The surface covered by the binder combined acidic side chains with aromatic rings and lysines, spread over loops and short stretches of strand and helix. It belonged to a Sushi domain-containing protein from Sinocyclocheilus, approached here with a 63-residue minibinder.

Target sequence: MCAAPNIPNADIVRGQRQKYGVNSRITFKCHPGFEPEEPFEITCDYRGQWIGLRQQCTGMFLLLNKCGPPPDVNDADTIEITRKEYNTGERVEYSCFNKFTLDLRQSFSKYLTCEQGEWRGKIRCLSKYEHASPYISYKHIMM

Starting binder sequence: VTVIRSAEEFLAVHAASRAVIARMSPEERRRYRAFRRGVPPDYLGVPYREGGRLRGVAIRVLD

The two are predicted to dock like this:
């Protein structure tokens, strides 16, 4: 007799029973997104052990490597129409709006890069007047 | 239509624009970005509200 097996991230597709005697067989299929894609089988042996139980369903963490749409950035937009999902290693290029120029000093760049579910990088657009100026919070041209 | 001729004017307009942008809904921000993509190179695209409605104007910036 074998105990009921527990294989994470898989469904039984054949052979589920209340009791498992010697030579009982159970066929599993991994959940969508897990490997292997092919069904696999385990067999109860005379010692009450499942032969083939070391098979595992893997692959879930690849889905955690995707990023969502690129973030909003002050005074800039992406050059191309953005997608809903990006893979790790993909990058998006930003362009500053008219009258602002891209700052490329230090860690600033024109790209954000998707790294393991997060957009990495910093983008800064500056007017020629913006830094070092005294703060003027609400002086306004009539509209 | 106002023309921007000085740094003081530019900075004031930009600060006011930042205040409007900060209160945009996601839909309003999408419309604003589409507007900004169409602004000619010599112009600053400026969002503003009139009667609660979001509008945009392109203001020429002189060198």
């Amino acid at each position: 007799m074998c105990a009921a097996p527990n294989i994470p991230n898989a469904d039984i597709v054949r052979g589920q029973r209340q009791k498992y005697g010697v030579n009982s067989r159970i066929t599993f299929k991994c959940h969508p997104g897990f490997e292997p894609e092919e069904p696999f089988e385990i067999t109860c042996d005379y010692r009450g052990q499942w032969i083939g139980l070391r098979q595992q369903c893997t692959g879930m963490f690849l889905l955690l490597n995707k990023c969502g749409p690129p973030p909003d950035v002050n005074d800039a937009d992406t050059i191309e129409i953005t997608r809903k999902e990006y893979n790790t290693g993909e990058r998006v290029e930003y362009s500053c709006f008219n009258k602002f120029t891209l700052d490329l000093r230090q860690s600033f760049s024109k790209y954000l890069t998707c790294e393991q579910g997060e957009w990495r990088g910093k983008i800064r657009c500056l007017s020629k007047y913006e830094h070092a100026s005294p703060y003027i919070s609400y002086k306004h041209i009539m509209m | 239509v106002t023309v921007i001729r000085s740094a003081e004017e530019f900075l004031a307009v930009h600060a006011a624009s930042r205040a409007v942008i900060a209160r945009m809904s996601p839909e309003e921000r999408r419309r604003y970005r589409a507007f900004r993509r169409g602004v000619p190179p010599d112009y600053l695209g400026v969002p503003y509200r009139e009667g609660g409605r979001l509008r945009g104007v392109a203001i020429r910036v002189l060198d």

All structures and outcomes below came from predictions of the interface, and none was measured. Each round edited the parent, the best design up to that point. Residues are the binder's unless assigned to the target.

Round 1 introduced p.Glu8Phe and p.Glu9Ala, and with these edits the complex was expected to be less stable. Two acidic side chains in the first helix became hydrophobic. Neither parent nor variant could be placed reliably on the target, so contacts offered no explanation.

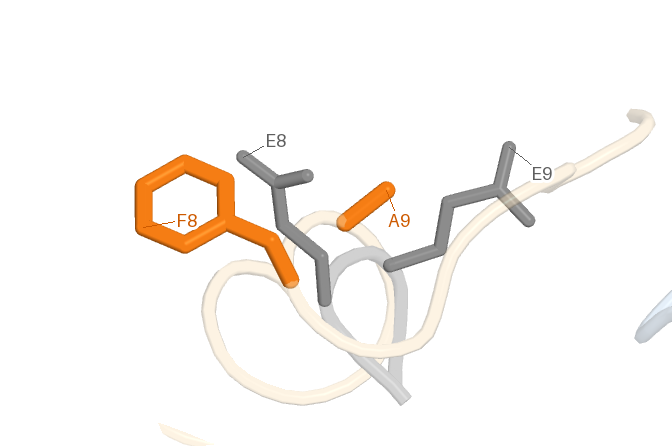
The p.Glu8Phe and p.Glu9Ala sites, with the old binder overlaid on the new pose, old side chains gray and new ones orange; target residues, blue in close-ups, lay too far away to be drawn. Each close-up shows one of several predicted models, with close polar atoms joined by dashes; a bond that most other predictions lack is treated as absent in the text.

In round 2, the variant carrying p.Tyr43Glu and p.Leu44Ala was predicted to perform worse than the parent. The first strand lost an aromatic ring and a branched hydrophobic side chain, but the binding position was uncertain both before and after.

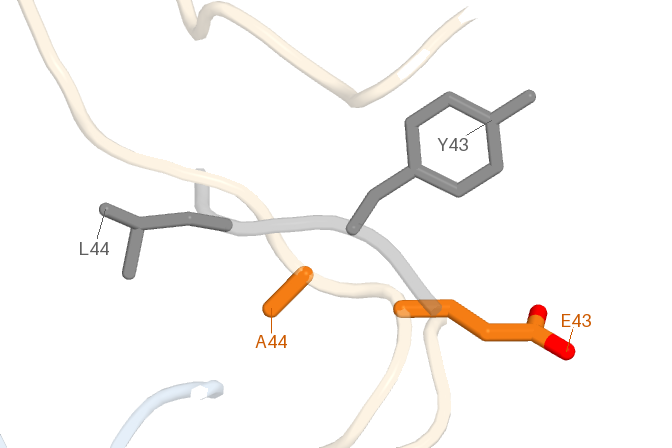
The p.Tyr43Glu and p.Leu44Ala sites in overlay, with no target residue nearby.

Round 3 tested p.Leu11Arg and p.Ala12Arg, which were predicted to weaken binding. Adjacent positive charges replaced nonpolar residues in the first helix without producing a defined interface, and the starting design remained the parent.

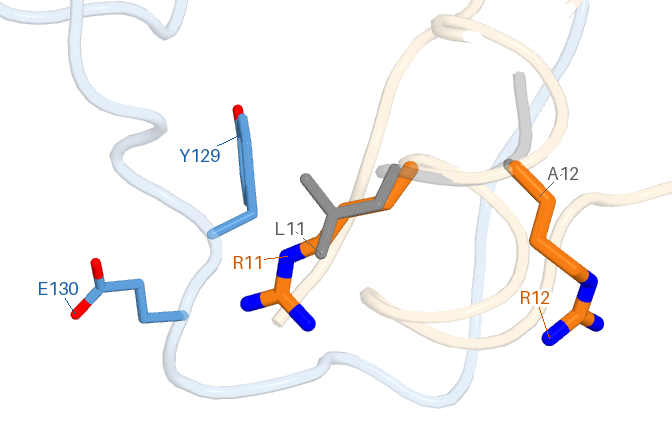
An overlay of p.Leu11Arg and p.Ala12Arg near target Tyr129 and Glu130.

With p.Glu8Asn and p.Ile21Val in round 4, the complex was expected to be more stable, and this variant became the parent. The binder now adopted a credible position on the target, although neither first-helix residue made a consistent contact. The benefit may have been indirect and could not be assigned to either edit alone.

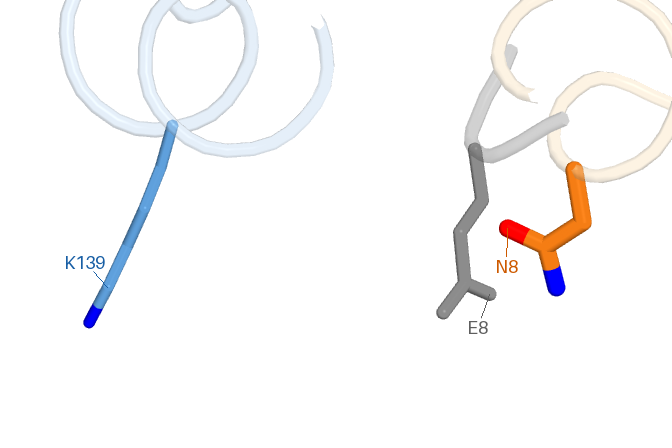
The p.Glu8Asn site with target Lys139.

In round 5, the p.Ala15Val and p.Tyr43Gln variant performed far worse than the parent in the predictions. Ala15 in the first helix had rested against target Ile141, while Tyr43 had grazed target Asn98 and Lys99. The binding position became uncertain again. Valine's poor fit to helices might have contributed, as might the missing ring.

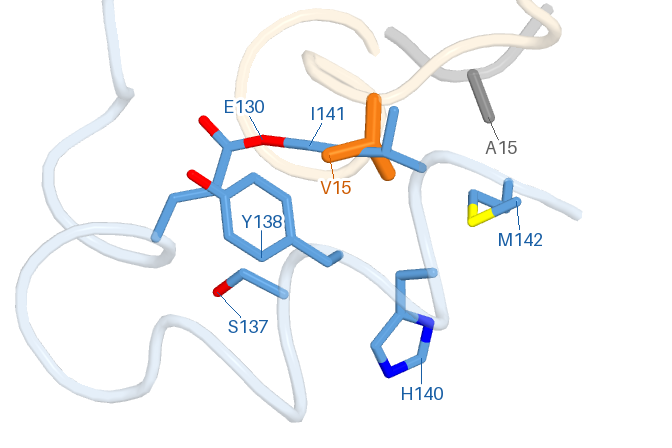
The p.Ala15Val edit on the parent's pose, near target Glu130, Tyr138 and Ile141.

The edits of round 6, p.Phe10Arg and p.His14Arg, were predicted to weaken binding greatly. In the first helix, Phe10 had nestled among target Lys99, Phe100, Ser127 and Tyr129, while His14 had hydrogen-bonded to target Asp75 and lain against target Phe100. No reliable arrangement survived. Flexible, charged arginines probably substituted poorly for rings on this partly aromatic patch.

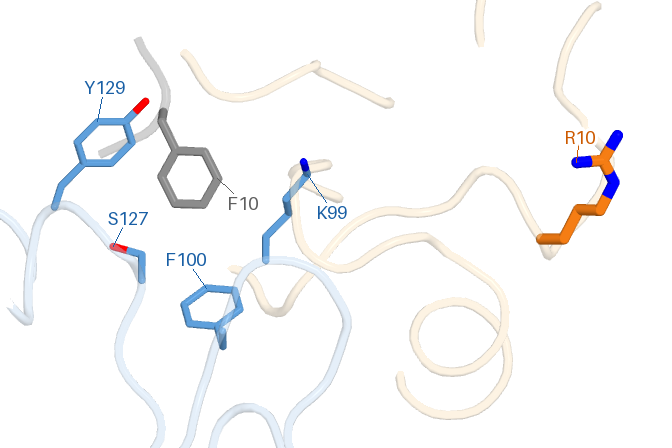
The p.Phe10Arg edit on the parent's pose, among target Lys99, Phe100, Ser127 and Tyr129.

When the binder acquired p.Arg18Leu and p.Arg36Lys in round 7, the modelled complex was less stable. Arg18 in the first helix had touched target Asn74, and Arg36 in the second had formed a salt bridge with target Asp75 while leaning on target Phe97. The variant's placement was unresolved. Lysine kept the charge but lacked the flat guanidinium group, which may have suited a carboxylate beside a ring, although the edit at position 18 could equally have been responsible.

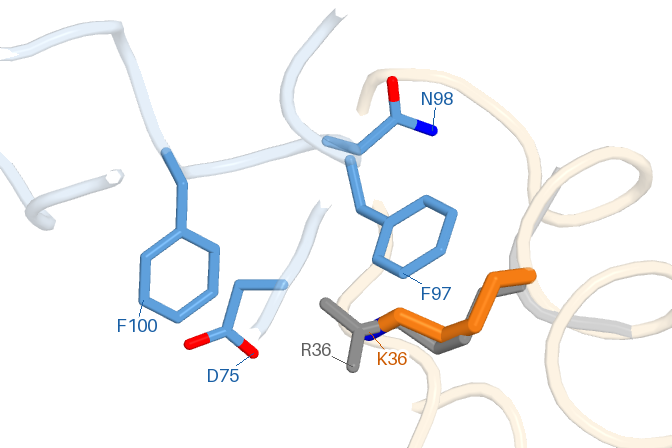
The p.Arg36Lys edit on the parent's pose, near target Asp75 and Phe97.

In round 8, the p.Ala7Val and p.Arg37Leu variant was computed to perform much worse than the parent. Ala7 in the first helix had sat against target Tyr129. Arg37 in the second had hydrogen-bonded to the backbone of target Asp77 and Thr78 and contacted target Phe97. Leucine's side chain could not supply those bonds, and valine may have crowded the tyrosine; either might explain why the interface lost definition.

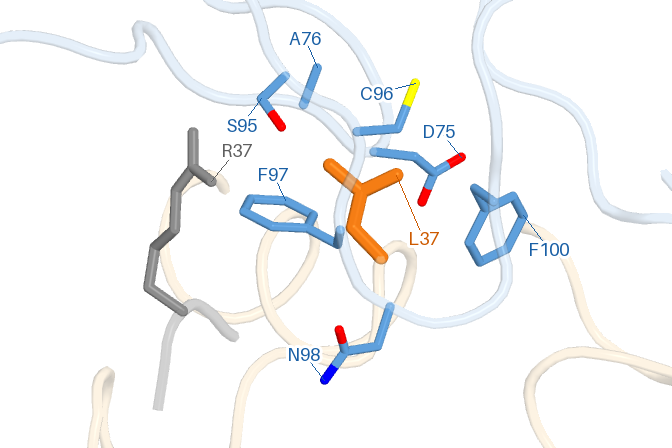
The p.Arg37Leu edit on the parent's pose, near target Asp75, Ala76 and Phe97.

Round 9 paired p.Phe10Met with p.Val39Ile, and binding was predicted to weaken sharply. The parent had used Phe10 against target Phe100 and Tyr129, and the backbone of loop residue Val39 to bond with target Asn98. The variant had no dependable placement. Hydrophobicity without a ring may have been insufficient at position 10, or isoleucine may have disturbed the loop.

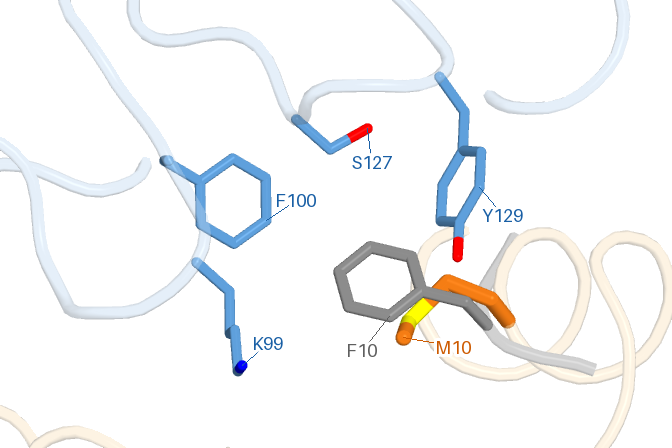
The p.Phe10Met edit on the parent's pose, beside target Phe100 and Tyr129.

Given p.Arg18Lys and p.Asp63Glu in round 10, the complex was expected to be about as stable as before. Where Arg18 had met target Asn74, Lys18 only brushed target Glu130. At the C-terminus, a marginal contact with target Lys128 became a backbone hydrogen bond. These charge-preserving edits appeared tolerable together but were not carried forward.

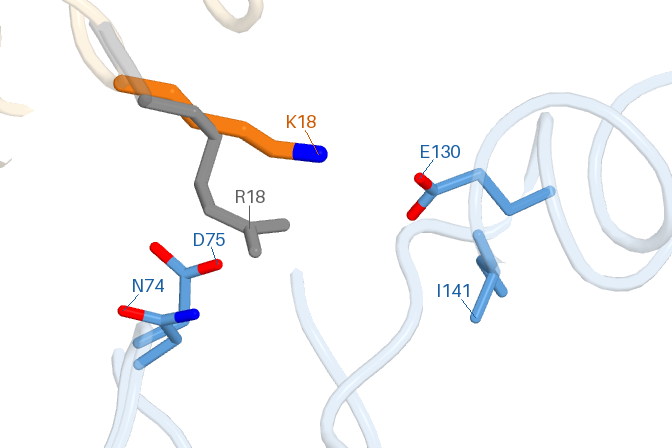
The p.Arg18Lys site with target Asn74, Asp75, Glu130 and Ile141.

In round 11, the p.Arg18Tyr and p.Arg36Met variant was predicted to fare far worse than the parent. The arginines that had engaged target Asn74, Asp75 and Phe97 were gone, and no clear binding mode emerged. Methionine could in principle lie against a ring but could not form the salt bridge, a plausible source of the loss.

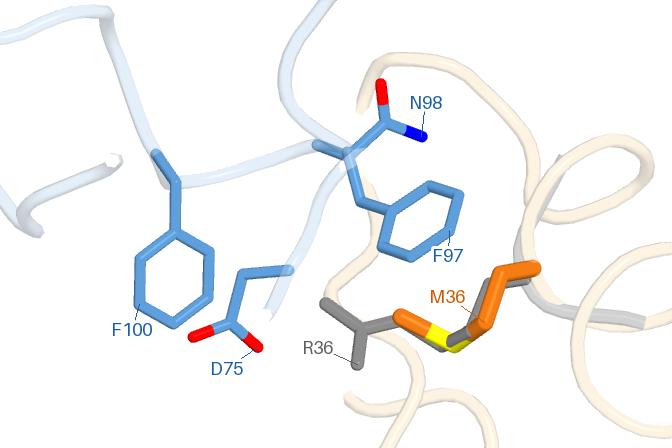
The p.Arg36Met edit on the parent's pose, near target Asp75 and Phe97.

Round 12 brought p.Arg18His and p.Arg36Val, which were predicted to weaken binding severely. The same parental contacts gave way to an uncertain placement. Short, neutral valine presumably could neither reach target Asp75 nor complement its charge, although histidine's share in the result was unknown.

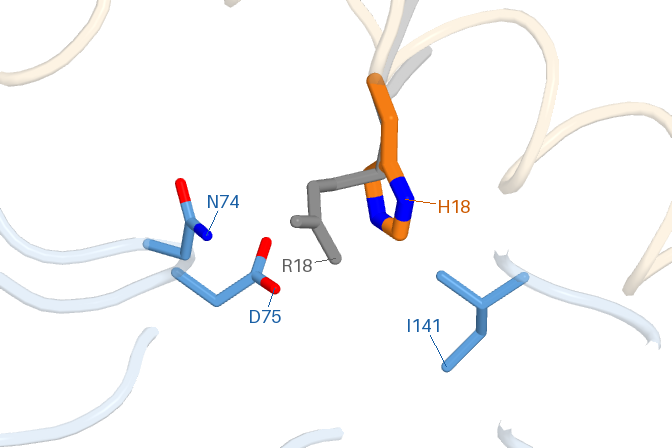
The p.Arg18His edit on the parent's pose, near target Asn74, Asp75 and Ile141.

Once the binder took on p.Arg36Tyr and p.Arg37Met in round 13, the computed complex was much less stable. The edits removed the side chains that had bonded to target Asp75 and the nearby target backbone, leaving the interface undefined. Because Arg18 was untouched, this pointed more directly to a need for the second helix's arginines, singly or together.

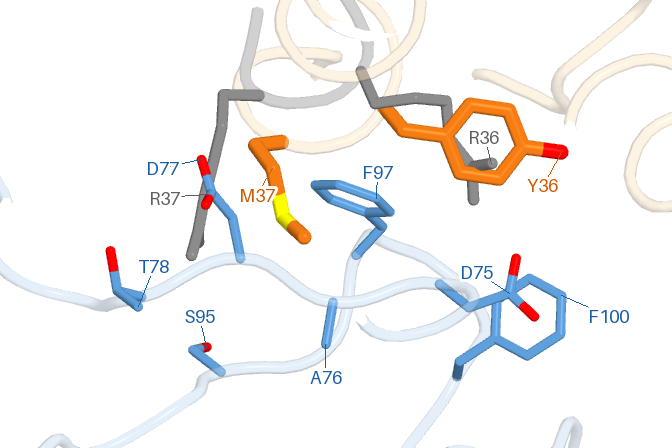
The p.Arg36Tyr and p.Arg37Met edits on the parent's pose, near target Asp75, Asp77, Thr78 and Phe97.

In round 14, the p.Thr2Asp and p.Val57Glu variant was predicted to outperform the parent and replaced it. Neither position, in the N-terminal loop and second strand respectively, contacted the target consistently before or after. Elsewhere, Arg37 lost its hydrogen bond to the backbone of target Asp77. The contacts did not explain the gain.

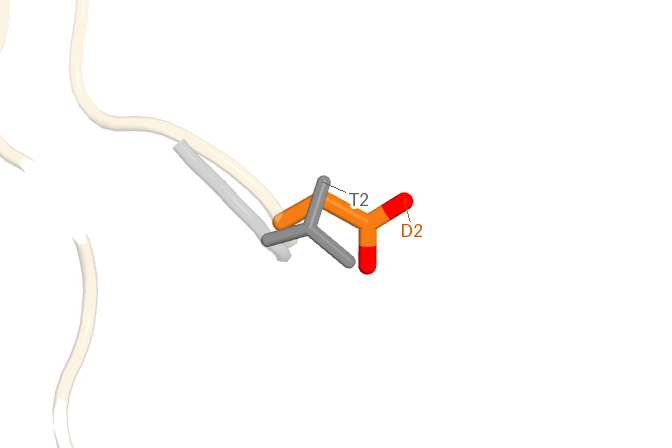
The p.Thr2Asp site, with no target residue nearby.

The round 15 edits, p.His14Lys and p.Ala15Arg, were predicted to weaken binding greatly. His14 had bonded to target Asp75 and rested on target Phe100, whereas Ala15 had no persistent partner in this parent. The variant could not be positioned with confidence. As in round 6, a long cationic side chain seemed a poor substitute for histidine's compact polar ring, though neither round isolated that change.

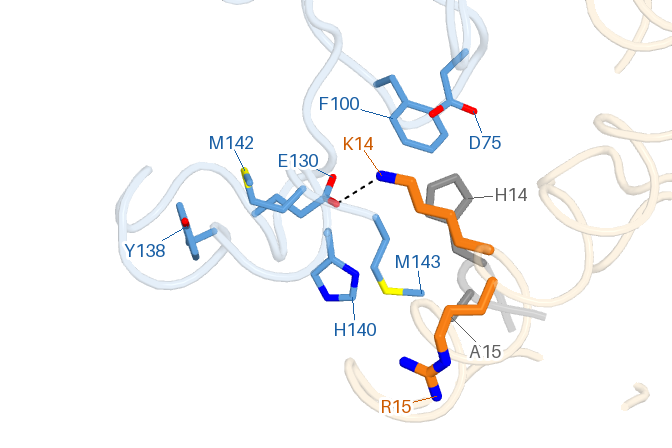
The p.His14Lys and p.Ala15Arg sites with target Asp75, Phe100, Glu130 and Tyr138.

With p.Tyr32Asn and p.Gly38Ser in round 16, the complex was expected to be more stable, and both edits were kept. These second-helix positions lacked consistent target contacts in either design, but Leu11 gained packing against target Ile141, and Arg36 against target Asp75. A subtle change in how the helices sat may have helped.

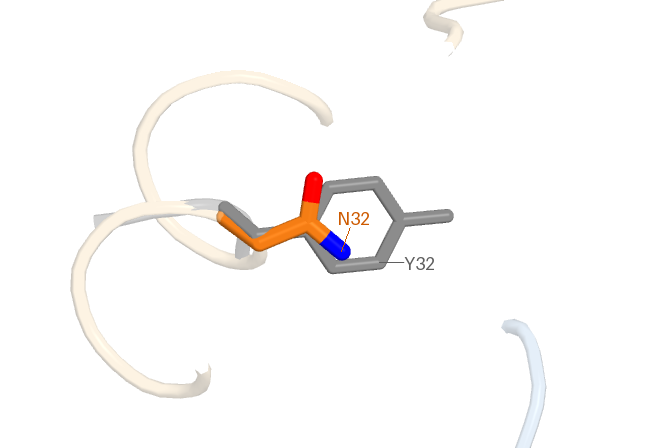
The p.Tyr32Asn site, with no target residue nearby.

In round 17, the p.Pro47Ala and p.Gly56His variant performed better than the parent in the predictions and succeeded it. Neither strand position engaged the target steadily before or after, and Arg36 lost its added packing against target Asp75. Since proline and glycine often suit strands poorly, a better-supported fold was one possible explanation.

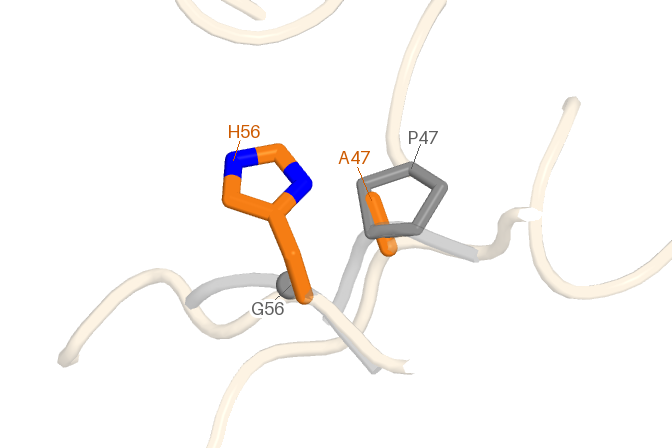
The p.Pro47Ala and p.Gly56His sites, with no target residue nearby.

Round 18 combined p.Arg36Phe and p.Leu44Gln, which were predicted to make binding far weaker. Phe36 still lay against target Phe97, but the salt bridge to target Asp75 disappeared. Leu44 had packed against target Phe100, whereas polar Gln44 merely skimmed that ring and target Lys99. A new backbone hydrogen bond between Pro41 and target Lys99 apparently did not compensate.

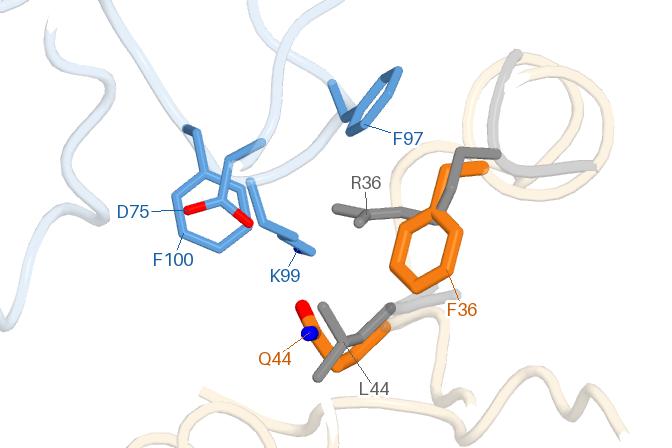
The p.Arg36Phe and p.Leu44Gln sites with target Asp75, Phe97, Lys99 and Phe100.

After p.Leu11Met and p.Arg29Met in round 19, the complex was expected to be far less stable. Leu11 had fitted against target Tyr129 and Glu130, and Arg29 in the second helix had formed a salt bridge with target Asp72. The variant lacked a convincing placement, perhaps through the lost charge pair, the altered hydrophobic shape, or both.

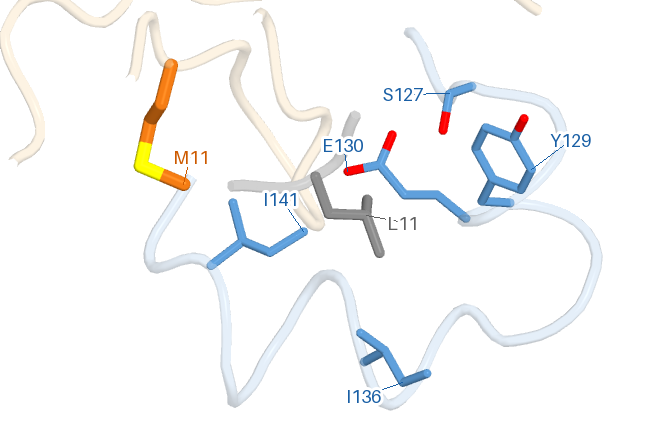
The p.Leu11Met edit on the parent's pose, near target Tyr129, Glu130 and Ile141.

The best design overall was that of round 17, carrying p.Thr2Asp, p.Glu8Asn, p.Ile21Val, p.Tyr32Asn, p.Gly38Ser, p.Pro47Ala, p.Gly56His and p.Val57Glu. It had a confidently modelled interface and was predicted to bind far better than the starting design.

Final binder sequence: VDVIRSANEFLAVHAASRAVVARMSPEERRRNRAFRRSVPPDYLGVAYREGGRLRHEAIRVLD

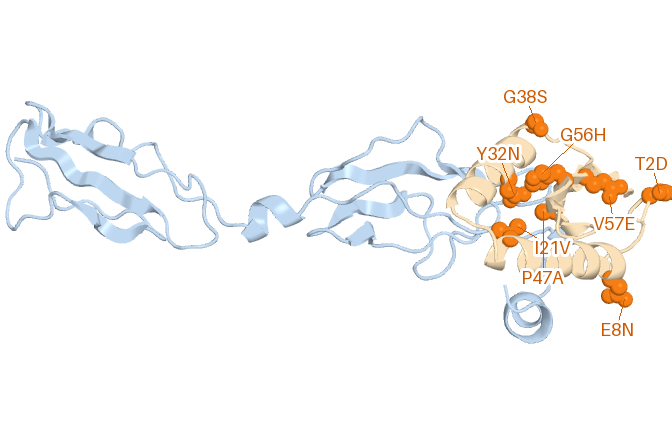
The final complex, with the target pale blue, the binder pale orange and side chains differing from the start as orange spheres.

For this target, the predictions favored a binder that met the acidic patch with arginines: Arg29 and Arg33 for target Asp72, Arg36 for target Asp75, and Arg33 and Arg37 for target Asp77, with all but Arg29 also lying against target Phe97. Around target Phe100 and Tyr129, they favored small Ala7, aromatic Phe10, aliphatic Leu11 and Leu44, and a His14 ring that also bonded to target Asp75. Backbone hydrogen bonds joined Val39 and Pro40 to target Asn98, Arg18 and Val61 touched target Asn74 and Lys99 respectively, and acidic Asp63 paired with target Lys128.

The predictions disfavored variants that replaced the second helix's interface arginines, removed the rings at positions 10 and 14, or made the packing leucines polar, although paired edits left individual contributions uncertain. Every predicted gain came from positions without steady target contacts, so the favored course was to preserve the contacting side chains and refine the scaffold around them.